# Fitting a minibinder to the charged loops of a HIT domain protein

Charged and polar side chains are comfortable in water, and a binder that covers them has to replace the hydrogen bonds it takes away. That was the problem at this site on a HIT domain-containing protein, where arginines, histidines and acidic residues crowded the loops, with a few hydrophobic side chains among them.

Target sequence: MEDCLFCKIVNGRLHRRKIVESENILVFLDNARDVDGHMIALVKKHRVNLIDCEQELFIELMNVIRAVSLHCVENCGFDGVNLIKAEDETVEEHVSHLHFHIIPRKKQDGVDAWPLFTGAMNDLETMHQLLDMRQRTGEKSSA

Starting minibinder, 72 residues: MLQEFEHDGKEYLVVVEEDEDIYVIDLYRKKGRLIYIGAAEIGENTADNVDKAVLEFLKKELGENVKFKLKR

Here is the predicted structure of the unmutated complex.
Amino acid sequence: MEDCLFCKIVNGRLHRRKIVESENILVFLDNARDVDGHMIALVKKHRVNLIDCEQELFIELMNVIRAVSLHCVENCGFDGVNLIKAEDETVEEHVSHLHFHIIPRKKQDGVDAWPLFTGAMNDLETMHQLLDMRQRTGEKSSA
Amino acid sequence: MLQEFEHDGKEYLVVVEEDEDIYVIDLYRKKGRLIYIGAAEIGENTADNVDKAVLEFLKKELGENVKFKLKR
Repeated sequence: MEDCLFCKIVNGRLHRRKIVESENILVFLDNARDVDGHMIALVKKHRVNLIDCEQELFIELMNVIRAVSLHCVENCGFDGVNLIKAEDETVEEHVSHLHFHIIPRKKQDGVDAWPLFTGAMNDLETMHQLLDMRQRTGEKSSA
Repeated sequence: MLQEFEHDGKEYLVVVEEDEDIYVIDLYRKKGRLIYIGAAEIGENTADNVDKAVLEFLKKELGENVKFKLKR
């Protein structure tokens, strides 16, 4: 964790405009100014991804994200929120630290948070068979 | 301040924000979206030249051959 950008923010070595802070969770404004109110919500403990994060901590993070989202809509004049998690942000040699982007939205704000995807490489039946959790998860595992 | 630039065929965004007595520098890679690369702070006691500090930060992150001049 020595040069993790988000760990530096958590321990006060890099300053950010904080929105919510608890023992385990921090939410702050992203400095990119790419959209009004773009926030980052993270766990203070250095966890790499969703799999690396213990269940209690993940639930706590989700509770805070929900609270921030409600605040945006109920108190701040936004019409909704996009919640975005990008697992592959580490391609460019930066340290992975579990976080979510909270992007408050207003009608007709001109933001394209859901781009047109280029198309699937596999048909729906193939993807359904691969991903379906209803019929085979856990029962054939030795774990 | 926000400034886009290119280095070694890659596109970047540097953001310099003044927060009271400090400058915060953020570096993003632009590749279909913004990907966070690094950040630094410049305290009041190093306030002789923000431009120099930004260049030194970019050299640390992207290599000594980076060519950059902060626009006003």

The binder met the target mainly through its strands. Binder D26 formed a salt bridge with target R16, binder Y28 hydrogen-bonded to target D30 and the A32 backbone, and binder E41 lay against target L14 and H15. Each mutant was built from the best design so far, the baseline, and compared with it. All structures and binding outcomes here were computed, and none was measured.

## 1. V15K, E17Q, E18A and L34I

For V15K, E17Q, E18A and L34I, the model expected binding to fall. Binder E17 had formed a salt bridge with target R17, which neutral glutamine cannot do, and K15 added positive charge near an arginine-rich surface. Either may have hurt, but the mutant could not be placed reliably on the target, and no single change could be blamed.

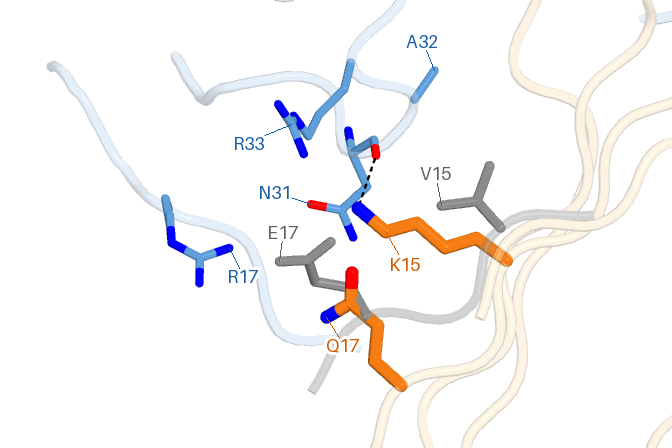
V15K and E17Q near target R17, N31, A32 and R33, with old side chains in gray, new ones in orange and target residues in blue. Each close-up shows one of several predicted models, with close polar atoms joined by dashes; only those that persist from model to model count as bonds in the text.

## 2. D26Q, Y28D, R29Y and I35V

D26Q, Y28D, R29Y and I35V came next, and predicted binding worsened. No dependable binding geometry emerged. On the binder's third strand, D26Q removed the charge paired with target R16, while Y28D put an acid where tyrosine had hydrogen-bonded to target D30. A lost attraction and a new repulsion were both plausible causes.

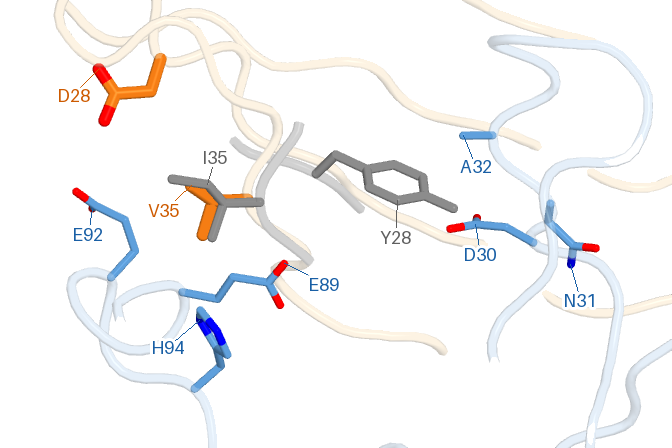
Y28D and I35V laid onto the earlier pose, near target D30, N31, A32 and E92.

## 3. E41Q

The binder was altered by E41Q, and its predicted grip tightened. Like the glutamate, this fourth-strand glutamine rested against target L14 and H15 and hydrogen-bonded to the H15 backbone, though the bond to the histidine side chain was gone. Binder D19 picked up a hydrogen bond to H15, and binder E18 one to target R17 through the backbone. A neutral amide may be cheaper than a carboxylate to shield from water beside a leucine. This mutant became the baseline.

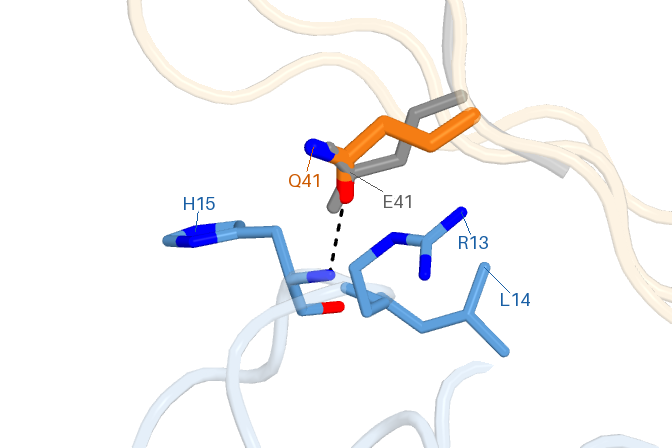
E41Q beside target R13, L14 and H15.

## 4. I22R, D26S, L34V and Q41S

The mutant with I22R, D26S, L34V and Q41S behaved as a severely compromised binder in the model, with no reliable position on the target. Binder I22 had leaned on target H15, and arginine brought positive charge toward that basic loop. The serines were probably too short to keep the links from binder D26 to target R16 and from binder Q41 to target H15.

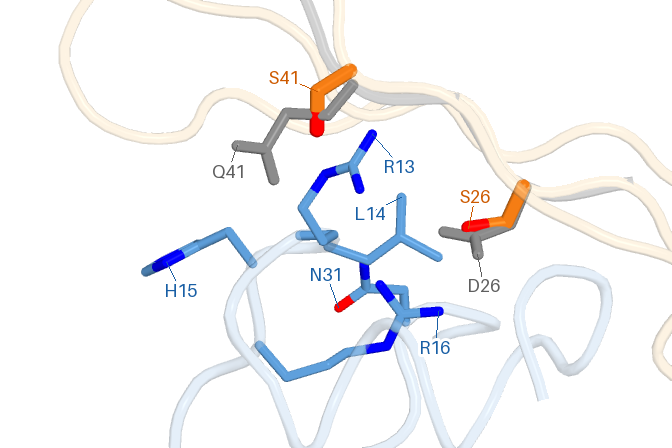
Q41S and D26S overlaid on the earlier pose, with target L14, H15, R16 and N31.

## 5. I22F

As a result of I22F, predicted affinity was essentially neither gained nor lost. Phenylalanine sat against target H15 as isoleucine had, suggesting that either hydrophobic shape suited the histidine ring. The hydrogen bonds from binder E18 and D19 disappeared at no evident net cost. The baseline kept its isoleucine.

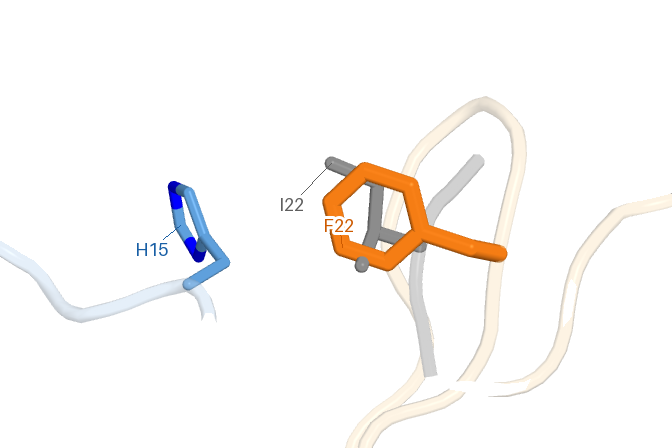
I22F next to target H15.

## 6. D26H and Y28Q

For D26H and Y28Q, the model expected binding to fall sharply, and it could not settle on a complex. Histidine lacked the negative charge that binder D26 had offered target R16. Glutamine could still form hydrogen bonds, but had no ring to cover target A32 as binder Y28 had. The two effects could not be separated.

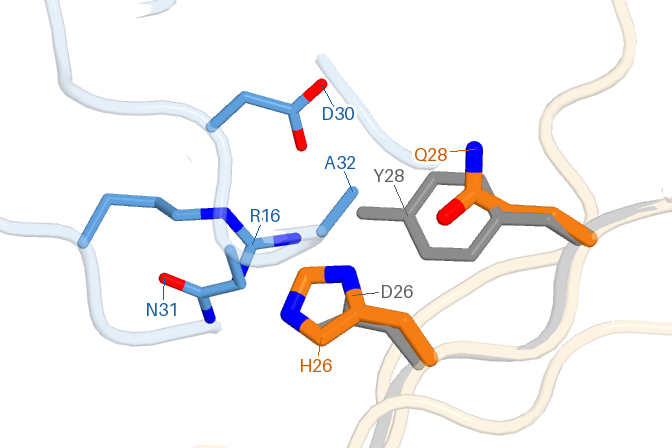
Y28Q and D26H superimposed on the earlier pose, with target R16, D30, N31 and A32.

## 7. L2V

With L2V, on the binder's first strand, predicted binding held. Valine still met target R33, and binder V15 gained contact with target A32. The extra length of leucine apparently added little, and the baseline stood.

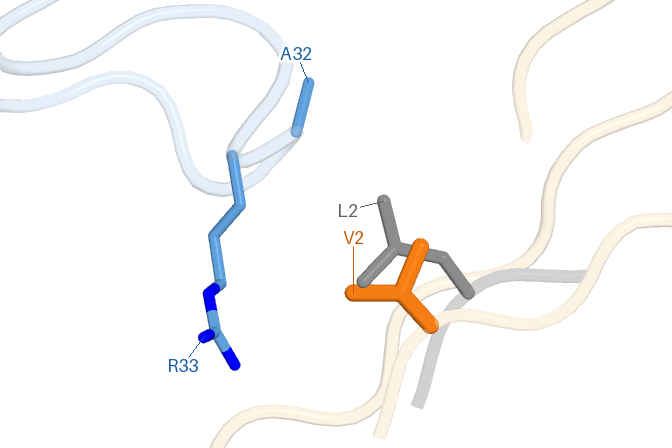
L2V beside target A32 and R33.

## 8. L2N, D26W, Y28F and R33V

L2N, D26W, Y28F and R33V greatly loosened the binder's predicted grip, leaving its placement uncertain. Tryptophan put a bulky, neutral ring where binder D26 had paired with target R16, and phenylalanine lacked the hydroxyl of binder Y28. The binder's own R33, in a loop, had lain against target A86 and hydrogen-bonded to the target E87 backbone, which a valine side chain cannot do. Any of these could have contributed.

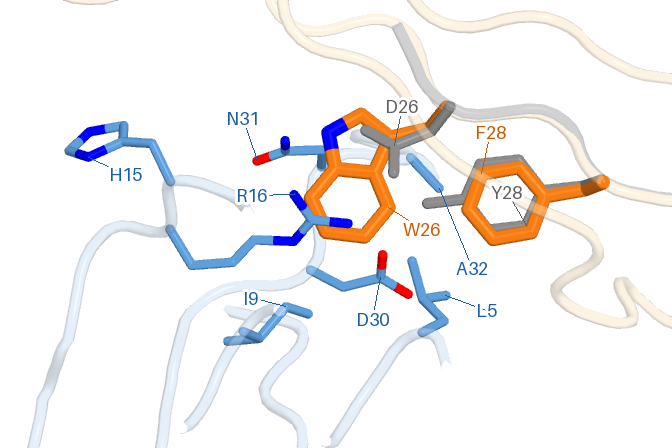
D26W and Y28F laid onto the earlier pose, with target residues including R16, D30, N31 and A32.

## 9. V15A

The V15A mutant was predicted to be roughly equivalent to the baseline. On the binder's second strand, valine had pressed against target N31, whereas alanine only grazed N31 and A32. Binder L2 gained contact with target A32, perhaps making up the difference. The change was not kept.

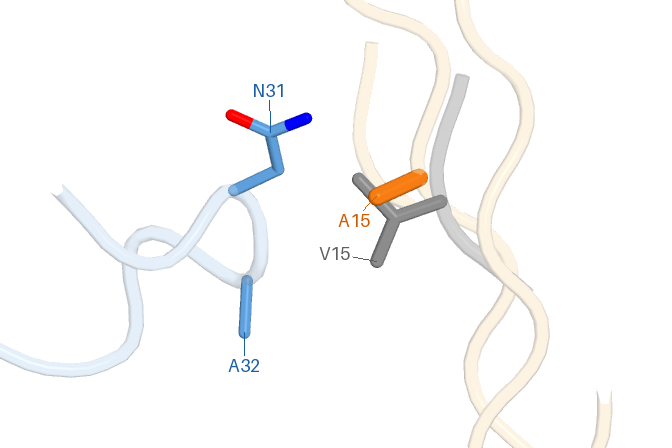
V15A near target N31 and A32.

## 10. I35S and A39N

As a result of I35S and A39N, predicted affinity was lost. Binder N39 kept alanine's contact with target L14 and added a hydrogen bond to target K8, while binder S35 lost a faint contact with target E89. Elsewhere, binder Y28 lost its bond to target D30, and binder V15 and E17 came away from target N31. The new hydrogen bond may have been outweighed by these losses.

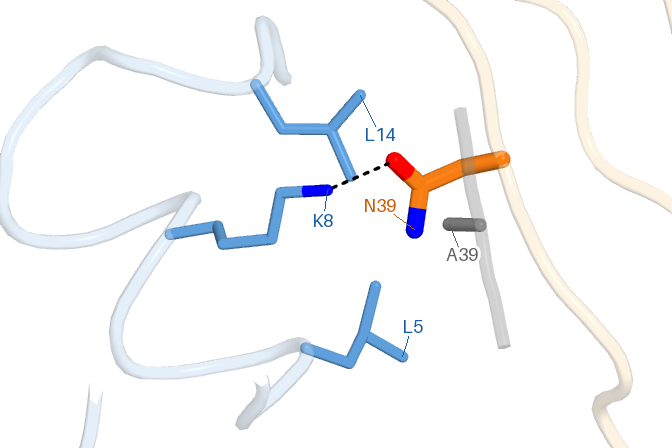
A39N among target L5, K8 and L14.

## 11. D26G and A40V

For D26G and A40V, the model expected a steep fall in binding and found no trustworthy pose. Binder A40 had only brushed target L14, whereas binder D26 had bonded to both target R16 and N31. Glycine removes that side chain altogether and tends to destabilize a strand, making it the likelier cause, though it was not tested alone.

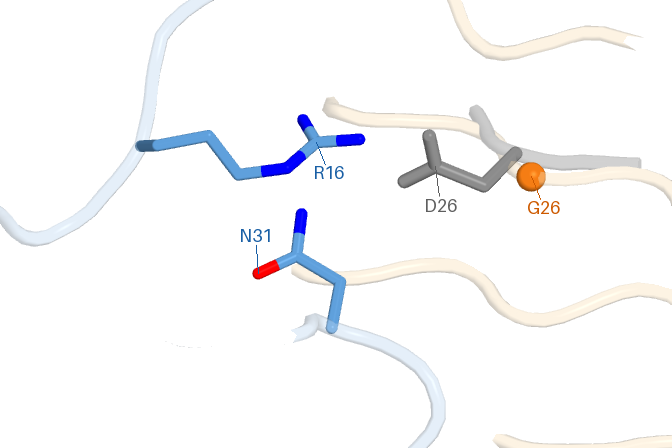
D26G overlaid on the earlier pose, with target R16 and N31.

## 12. D19Q, K31R, I35R and Q41M

With D19Q, K31R, I35R and Q41M, predicted binding worsened greatly, and the modelled placement was unreliable. Binder D19 had reached from a loop to form a salt bridge with target R17, and glutamine removed its charge. Methionine could not replace the polar group of binder Q41 beside the target H15 backbone. The new arginines lay near target E89, but any attraction there evidently did not compensate.

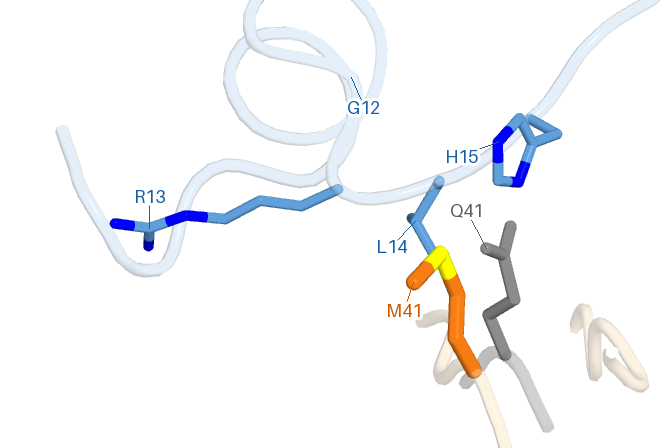
Q41M beside target G12, R13, L14 and H15.

## 13. E17W, R33I, L34R and A40P

The binder was altered by E17W, R33I, L34R and A40P, and its predicted grip became far looser. Tryptophan could not keep the salt bridge from binder E17 to target R17, nor isoleucine the bond from binder R33 to the target E87 backbone. Proline may also have disturbed the fourth strand. Without a credible complex, these explanations remained guesses.

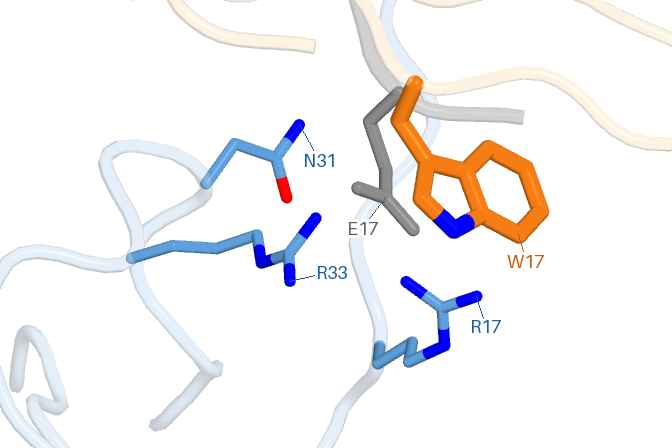
E17W superimposed on the earlier pose, with target R17, N31 and R33.

## 14. L2R, D19E, I22F and I37L

The mutant with L2R, D19E, I22F and I37L behaved as an improved binder in the model and became the baseline. Binder R2 stayed against target R33 and added hydrogen bonds to the backbone of target A32 and R33, while binder E17 gained a salt bridge with that same target arginine. Binder E19 kept the salt bridge to target R17, F22 lay on target H15, and L37 skimmed target L5 and E93.

Since I22F alone had been neutral, the new polar contacts around target R33 were an appealing explanation, but no mutant isolated them.

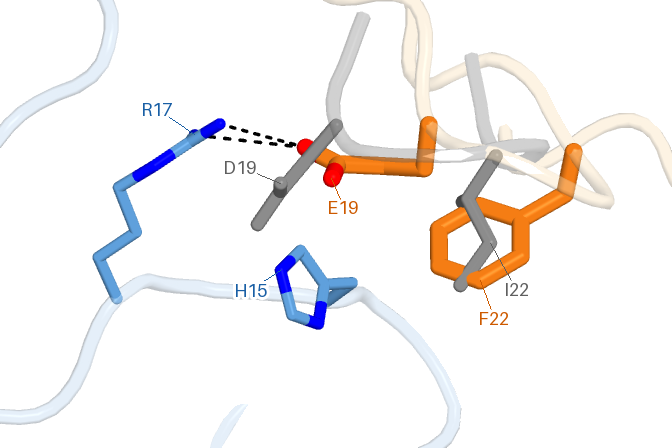
D19E and I22F beside target H15 and R17.

## 15. E17I, F22Y, Y28F and Q41E

As a result of E17I, F22Y, Y28F and Q41E, predicted affinity declined. Binder I17 traded salt bridges with target R17 and R33 for contact with target N31, and Y22 stayed on target H15. Binder F28 still covered target A32 but, with no hydroxyl, lost the hydrogen bonds to target D30 and the A32 backbone. Q41E reversed an earlier favorable change, even though it restored a bond to the target H15 side chain. The changes at binder positions 28 and 41 were reasonable suspects.

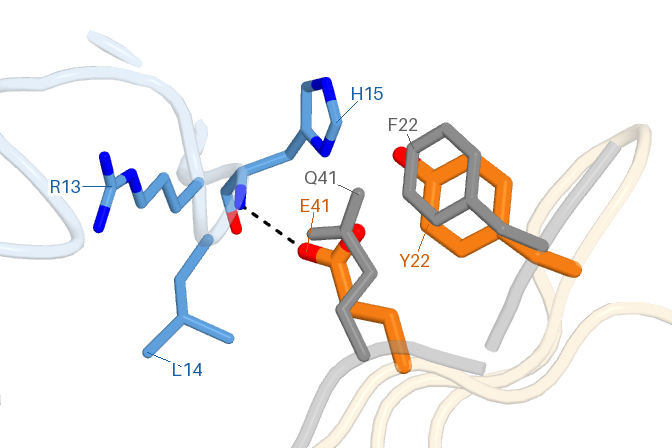
Q41E and F22Y near target R13, L14 and H15.

## 16. E17M and Y36P

For E17M and Y36P, the model expected binding to rise, and both entered the baseline. Binder M17 gave up the salt bridges to target R17 and R33 and settled against target N31. Binder Y36 had lain on target L5 and F6 and hydrogen-bonded to target R16, whereas proline only grazed target L5, F6 and V95.

Those losses did not explain the gain. Binder K31 did acquire a hydrogen bond to the target T90 backbone, so removing the bulky tyrosine may have let the binder sit closer on that side. Neither change could be credited alone.

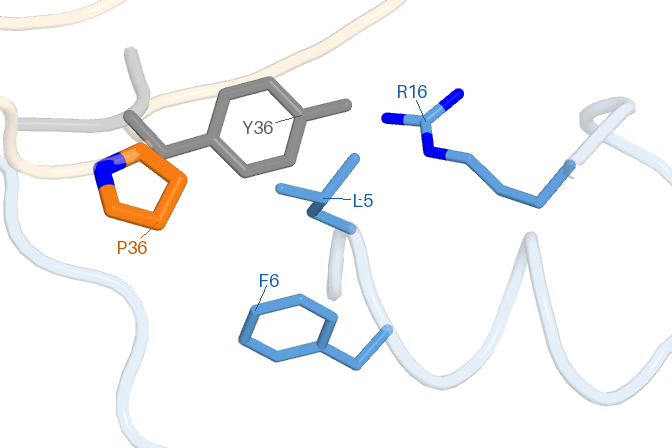
Y36P near target L5, F6 and R16.

## 17. A40I

With A40I, predicted binding held about level. The larger side chain made no more than the glancing contact with target L14 that alanine had. Binder K31 lost its bond to target T90, and binder I35 its contacts with target D88 and V91, so these may not have been decisive. The baseline was unchanged.

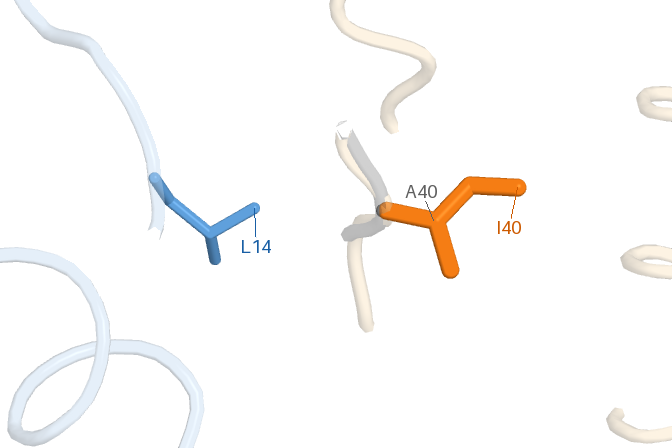
A40I near target L14.

## 18. L34Y and E64D

L34Y and E64D kept the binder's predicted grip much as it was. Binder Y34 retained leucine's contact with target D34 and extended to target A32, while binder Y28 gained a hydrogen bond to the target N31 backbone. Binder position 64, in a loop, had no lasting contact with the target as either acid. The added contacts brought no clear benefit, and neither change was kept.

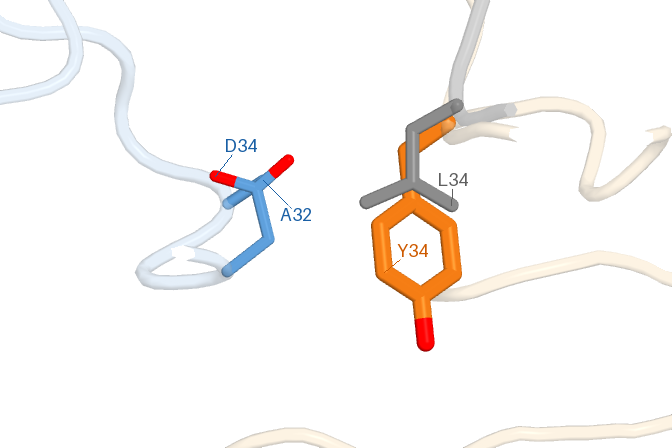
L34Y beside target A32 and D34.

## What this target wants from a binder

The best design was mutant 16, carrying L2R, E17M, D19E, I22F, Y36P, I37L and E41Q. It was predicted to bind far better than the start, with a confidently modelled interface.

Final sequence: MRQEFEHDGKEYLVVVMEEEDFYVIDLYRKKGRLIPLGAAQIGENTADNVDKAVLEFLKKELGENVKFKLKR

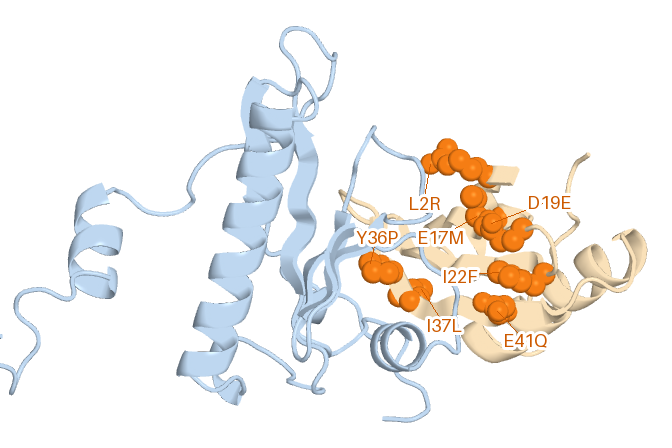
The final complex, with the target in pale blue, the binder in pale orange and side chains that differ from the start as orange spheres.

The predictions favored an aspartate at binder position 26, paired with target R16 and N31, and a tyrosine at 28, whose hydroxyl and ring served target D30 and A32. Every mutant that replaced either fared worse, although always alongside other changes.

Along the target's L14 to R17 loop, they favored an acid at binder position 19, a hydrophobic side chain at 22 and glutamine over glutamate at 41, the only gain traced to a single change. Binder R2 reached the target A32 backbone and M17 rested on target N31, though both arrived with other changes, as did the proline at 36. On the target's acidic side, the final model paired binder K10 and R29 with target E93 and binder R33 with target D88, with binder I35 against target V91.

The predictions argued against removing the acids facing target R16 and R17 at binder positions 26 and 19, or stripping the hydroxyl from position 28. They gave no clear reward for extra bulk at binder positions 34 and 40, and an added hydrogen bond at 39 came with weaker modelled binding. Overall, they favored keeping the central polar pairings intact over simply adding contacts.